User: What surface of the target does this nanobody cover? The target is a RelE/ParE family toxin from a type II toxin-antitoxin system of Pseudomonadota.

Target sequence: MSRVQARLRPAAREDVLSEVRYYRREAGVVVAQRLRDVIQAALEQLEQQPSIGSPNLGATLQVQGLRTWRLDGFPLSIWYFPRGDHLDVVRLVGHRQDAYAVQLLLESDP

Starting nanobody: QVQLQESGGGLVQPGGSLRLSCAASGTINSFHIAGWYRQAPGKERELVASILSNGRADYAESVEGRFTISRDNVKNTLYLQMNSLKPEDTAMYYCRDLLTNSWGQGTQVTVSS

Predicted complex (target, then binder):
Amino acid sequence: MSRVQARLRPAAREDVLSEVRYYRREAGVVVAQRLRDVIQAALEQLEQQPSIGSPNLGATLQVQGLRTWRLDGFPLSIWYFPRGDHLDVVRLVGHRQDAYAVQLLLESDP
Amino acid sequence: QVQLQESGGGLVQPGGSLRLSCAASGTINSFHIAGWYRQAPGKERELVASILSNGRADYAESVEGRFTISRDNVKNTLYLQMNSLKPEDTAMYYCRDLLTNSWGQGTQVTVSS
């Protein structure tokens, strides 16, 4: 089984930058660096096993193919679509938002 | 739901010590990433110290060498050992569990002669 390459959309790239800056401000450099490391490890794992992310949110929101993967030790999840030849990383989303707020991020009608 | 409760604050003379505790309760209790913050009257809340689940910690420059953050995984409790206290350390101190984004109610520390 071939390993696929993660491709971060501009919004996902901005989410990562925003979360790293937030954690640097809120919890310091050590925590911010840990976040970078955990994101990298998660992307590498998903590149090897694209189907391990949960399909549950996608099913709830009726967004076909959407999967989510929870970061170890942070209240954040990677939102992505496995596209066969690559991993389409669309957002990095915080768990502080409830399901209603998550639907708004996906343009779901509240 | 995670509930956080600080204790151990009080009045102390300059040069003194206090140990703050933050007990977590609820069905899911974890300080995977956590911190202590403080807010003096008329000032913005600031980070004092943070800690990761592996024990690595970060400190505000103003408290480094004097304060130590730690956690007890068995008691599900976060600590802040505060030594060599100064009047400028006077503030309301809050704990935060960043995984659940939960805050305690605060405990007052007053350093005054």

Model: It covers two helical stretches joined by a turn, from target Y22 to R34, and a neighbouring loop around F74 and P75. Numbering is sequential along each chain and follows no antibody scheme. Every structure and outcome here is computed from a model's assessment of the interface, with nothing measured in a lab. Each variant is compared with the parent, the best design so far.

User: What does R56E do in the binder's CDR2?

Model: It ranks better and becomes the parent. The arginine rests against target V30, which the glutamate only grazes, so contacts don't explain the gain. A negative charge may be more welcome on a surface that carries target R34.

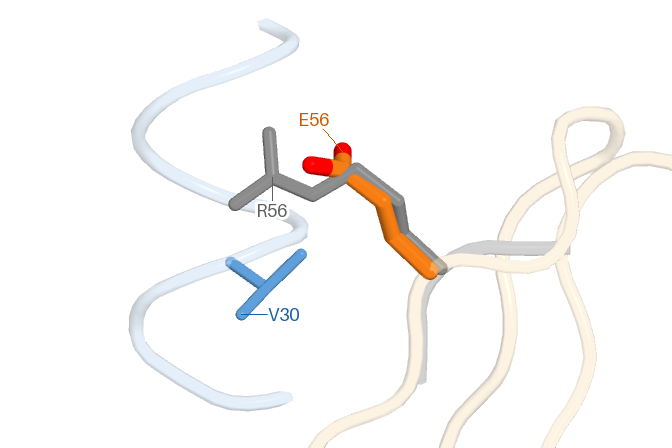
R56E beside target V30, with the old side chain gray, the new one orange and the target's residues blue. Dashes in these pictures mark polar contacts in a single prediction; only those that persist from model to model count as bonds in the text.

User: And L98P, in CDR3?

Model: This variant ranks far worse. L98 lies against target Y23, but with proline the model cannot place the binder reliably. Proline restricts the backbone and removes its amide hydrogen, so it may distort this short loop.

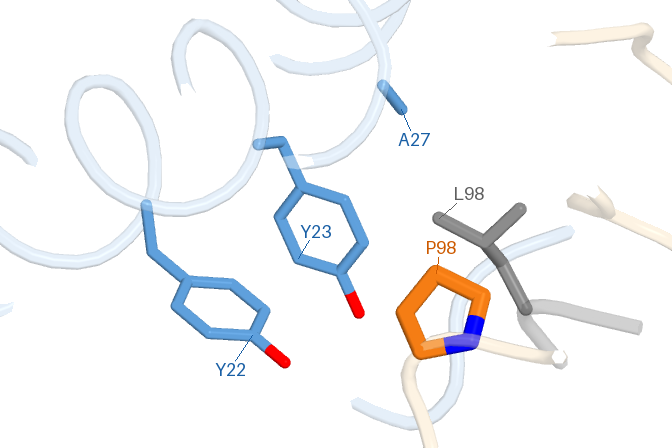
L98P with target Y22, Y23 and A27.

User: How about R96L, also in CDR3?

Model: Far worse, with no dependable binding mode. Binder R96 makes a hydrogen bond to target Y22 and a salt bridge with E26. A leucine side chain can make neither, which probably accounts for the drop.

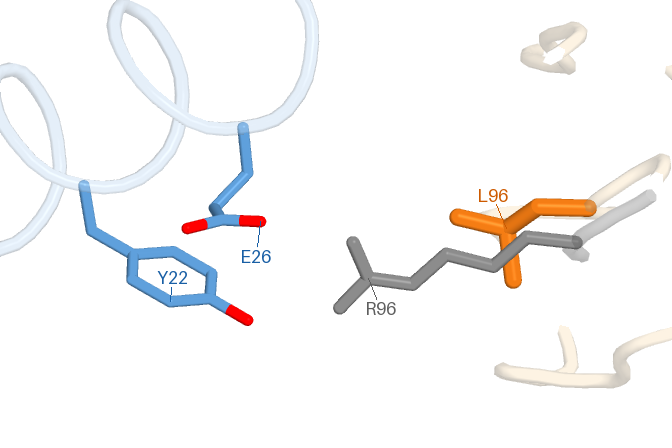
R96L with target Y22 and E26.

User: What if S50A and L52F in CDR2 come together with R96H and L98S in CDR3?

Model: The combination ranks far worse, and its placement is uncertain. In the parent, S50 hydrogen-bonds to the backbone of target A27, and L52 sits against V30, V31 and R34. Alanine lacks the hydroxyl and phenylalanine adds bulk, while the CDR3 mutations alter the partners of target Y22, Y23 and E26. No single mutation can be blamed.

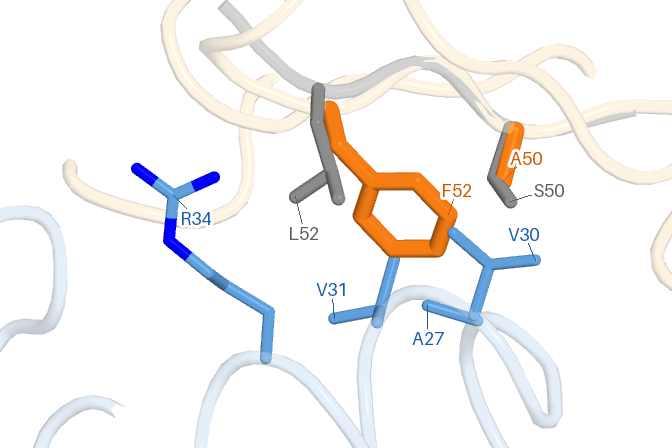
L52F and S50A laid onto the parent's pose, with target A27, V30, V31 and R34.

User: Does a polar residue work at 96, as in R96Q?

Model: The result ranks far worse, and the model settles on no convincing complex. Glutamine can donate hydrogen bonds, but it is shorter than arginine and neutral. Polarity alone seems insufficient for target Y22 and E26.

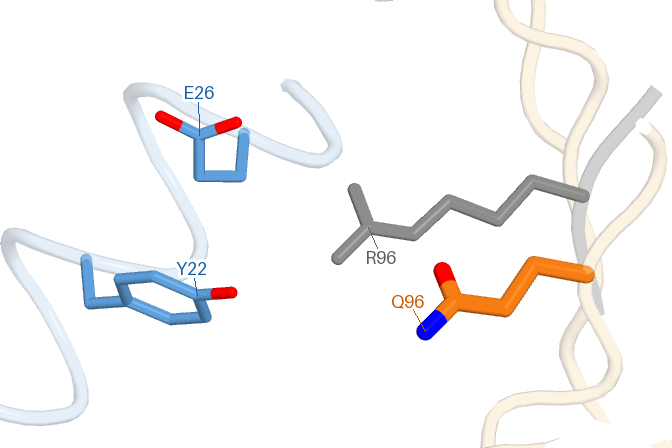
R96Q with target Y22 and E26.

User: What happens with L52W in CDR2?

Model: It ranks far worse. Leucine fits against target V30, V31 and R34, whereas the tryptophan variant has no reliable docking position. The large ring system probably lacks room against this helix.

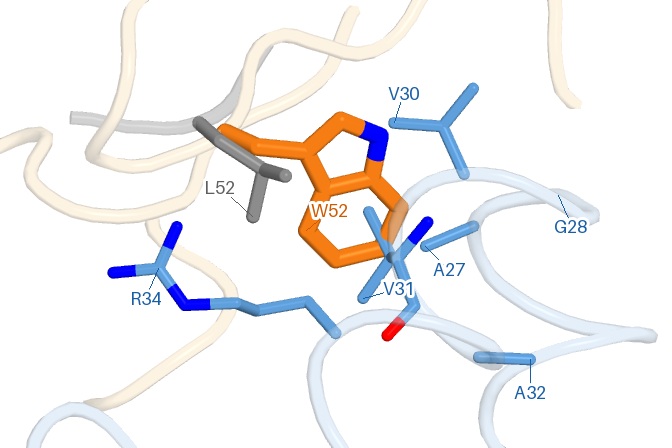
L52W laid onto the parent's pose, with target V30, V31, R34 and nearby residues.

User: Take D58Y in CDR2 with R96M, L98F and N101R in CDR3. How does that fare?

Model: Far worse than the parent, without a trustworthy placement. D58 hydrogen-bonds to the backbone of target V29 and V30, as a carboxylate often does at the start of a helix, and tyrosine is poorly shaped for that. Binder R96 goes too, and the Y23 partner at 98 grows. N101 only brushes the target's own R96, where arginine would bring a like charge. These effects can't be separated.

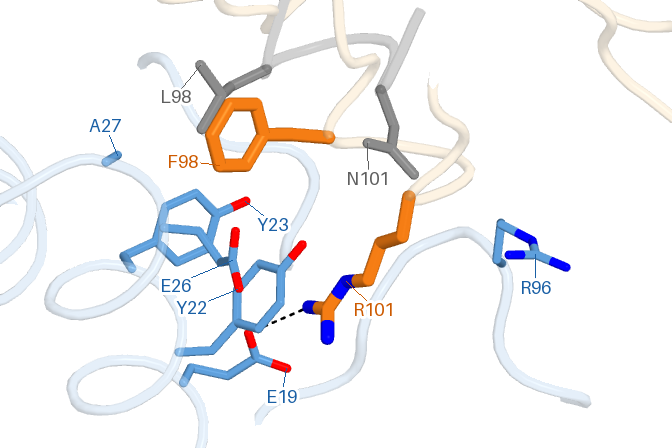
L98F and N101R with target E19, Y22, Y23, E26, A27 and R96.

User: And R96G alone?

Model: That ranks far worse, leaving the complex ill-defined. Glycine offers no side chain to target Y22 or E26. Together with leucine and glutamine, it suggests that the site needs arginine's reach and charged, hydrogen-bonding tip.

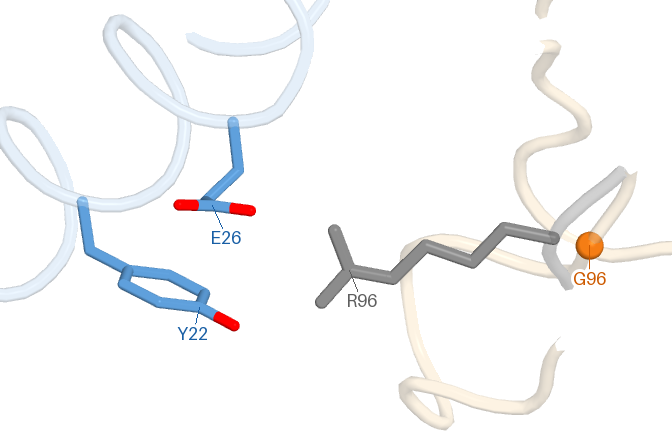
R96G laid onto the parent's pose, with target Y22 and E26.

User: What about I33W, in CDR1?

Model: The variant ranks far worse. I33 nestles against target V31 and F74, bridging helix and loop, and with tryptophan no credible arrangement emerges. The spot is hydrophobic but apparently too tight for so large a residue.

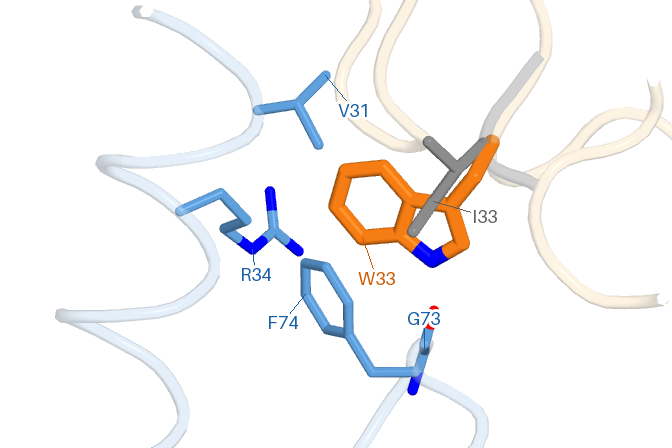
I33W laid onto the parent's pose, with target V31, R34, G73 and F74.

User: How does L99A do in CDR3?

Model: It ranks better and is carried forward. Leucine touches target F74 and P75, and alanine keeps only P75, while binder L98 gains a contact with target E26. Trimming the side chain may let CDR3 settle more comfortably.

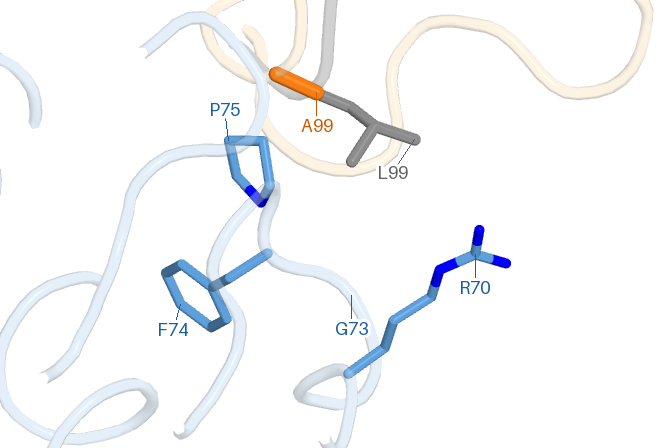
L99A with target R70, G73, F74 and P75.

User: What does L98M do next door?

Model: This one ranks worse, so leucine stays. L98 leans on target Y23 and E26, while methionine touches A27 instead. In this parent, the flexible, unbranched chain seems a poorer match for the tyrosine.

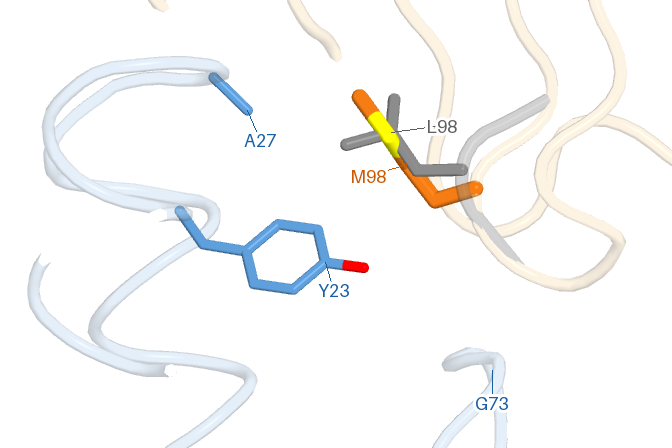
L98M with target Y23, A27 and G73, the old binder laid onto the new pose.

User: And E56S, back in CDR2?

Model: Serine ranks worse. In the current parent E56 rests on target V30, which serine hardly reaches. Arginine also touches V30 yet ranks below glutamate, so the negative charge may matter more than that contact.

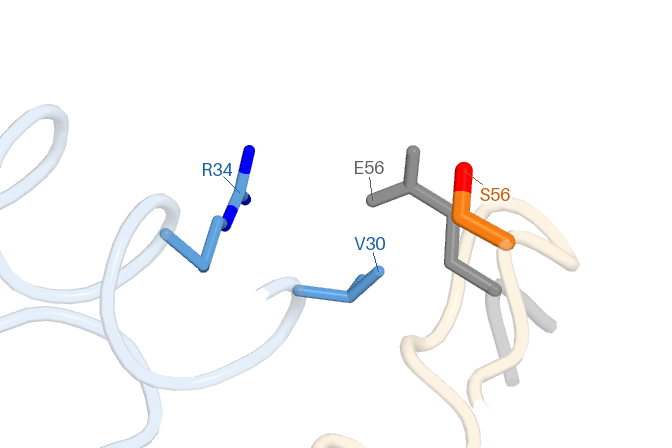
E56S with target V30 and R34.

User: What comes of H32L, in CDR1?

Model: It ranks worse. The histidine just skims target G73, but the leucine variant docks differently, with L32 against R13 and V16. An exposed hydrophobic residue may favor that other patch, though this is only an inference.

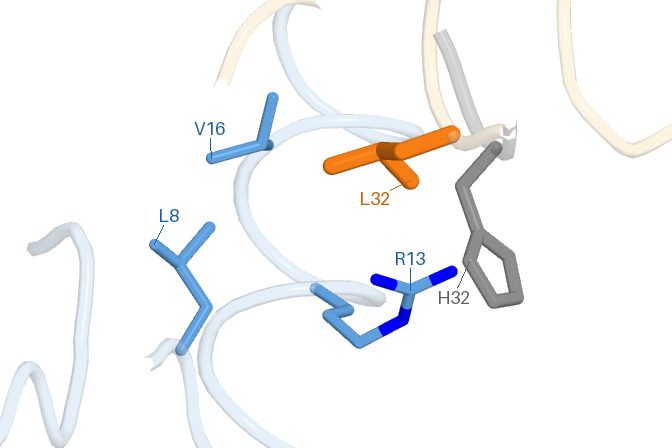
H32L with target L8, R13 and V16, the old binder laid onto the new pose.

User: Suppose H32R and I33V in CDR1 are combined with L52V in CDR2 and L98M in CDR3?

Model: Together they rank better, and all four enter the parent. R32 forms a salt bridge with target D72, despite lying near the like charge of R34. V33 keeps V31 and F74, trading Y23 for G73. V52 touches V30 as well as V31 and R34, while M98 makes only glancing contacts.

Elsewhere, binder S53 gains a hydrogen bond to target R34, and A99 a backbone hydrogen bond with G73. Binder S50 loses its packing against A27, and R96 its salt bridge with E26. The smaller valines may allow a closer fit, but this variant cannot apportion credit, and L98M alone ranks worse.

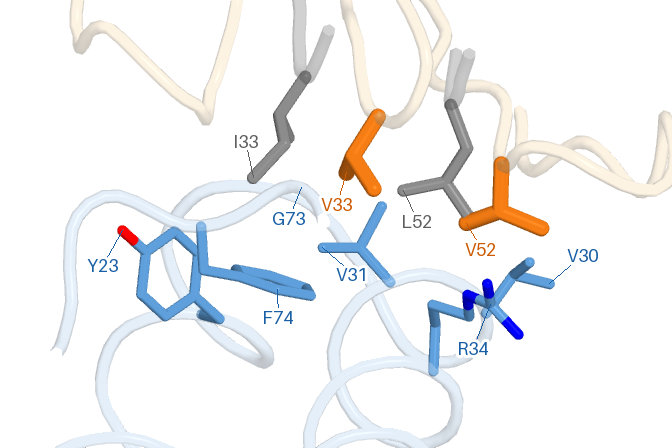
I33V and L52V with target Y23, V30, V31, R34, G73 and F74.

User: What if V33I, V52L, E56R and A99L restore four starting residues across the three CDRs?

Model: That ranks far worse, and the model loses confidence in the docking. In the parent, V33 and V52 meet target V31, E56 grazes V30, and the backbone of A99 hydrogen-bonds to R70 and G73. Three larger side chains may crowd this fit, and the charge at 56 flips too, so the cause is unresolved.

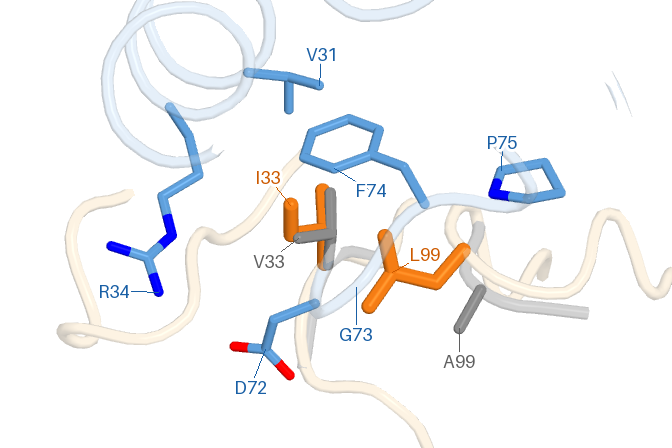
A99L and V33I laid onto the parent's pose, with target V31, R34 and D72 through P75.

User: How do S53A, E56R and D58E in CDR2 fare with R96Q in CDR3?

Model: They rank far worse, with no reliable placement. Alanine cannot keep the S53 hydrogen bond to target R34, and glutamate may be too long for the D58 bonds to the V29 and V30 backbone. Position 56 turns positive, and glutamine may not reach target Y22. R96Q alone ranks far worse in an earlier parent, so this says little about the others.

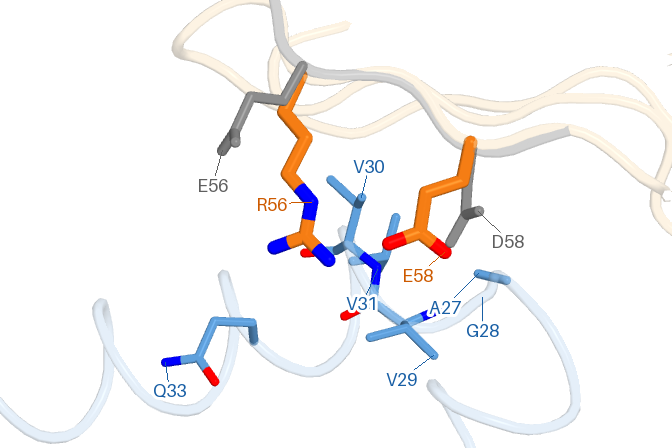
D58E and E56R laid onto the parent's pose, with target A27 through V31 and Q33.

User: And V52L by itself, in CDR2?

Model: Leucine ranks worse, so valine stays. Both touch target V30, V31 and R34. Binder N101 gains a contact with P75, and R32 is no longer close to target R34, neither of which explains the decline. Given the tryptophan result, a compact side chain probably fits best.

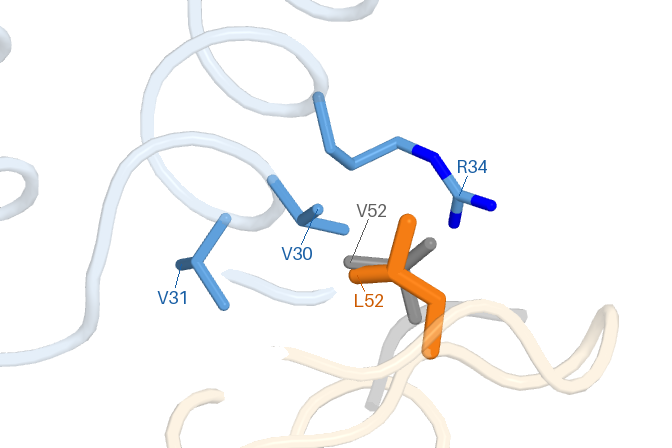
V52L with target V30, V31 and R34.

User: Which design is best overall?

Model: The one carrying H32R, I33V, L52V, R56E, L98M and L99A. It ranks far better than the start and has a confidently predicted interface, though whether it really binds is unknown.

Final nanobody: QVQLQESGGGLVQPGGSLRLSCAASGTINSFRVAGWYRQAPGKERELVASIVSNGEADYAESVEGRFTISRDNVKNTLYLQMNSLKPEDTAMYYCRDMATNSWGQGTQVTVSS

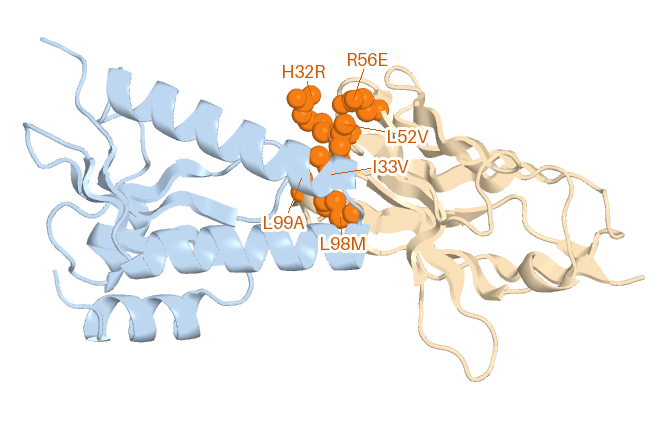
The final complex, with the target pale blue, the binder pale orange and side chains that differ from the start as orange spheres.

User: So what does this target want from a binder?

Model: The predictions favor compact hydrophobic residues surrounded by polar anchors. Valines at binder 33 and 52 cover target V30, V31 and F74, and alanine at 99 lies against G73. Arginine at 96 reaches target Y22, and every variant replacing it ranks far worse. Glutamate is preferred at 56, for reasons the contacts leave unclear.

The best model also has binder Y37, S50 and D58 hydrogen-bonding to the target backbone between E26 and V30, with framework L47 against A27. Binder R32 pairs with target D72, and S53 with R34. None of these residues is tested in isolation, so their individual value is less certain.

The predictions argue against tryptophan at 33 or 52, leucine at 32 or 99, and proline at 98, where methionine appears only in a successful combination and has no demonstrated benefit of its own. On this surface, added bulk tends to rank worse than a small side chain that fits.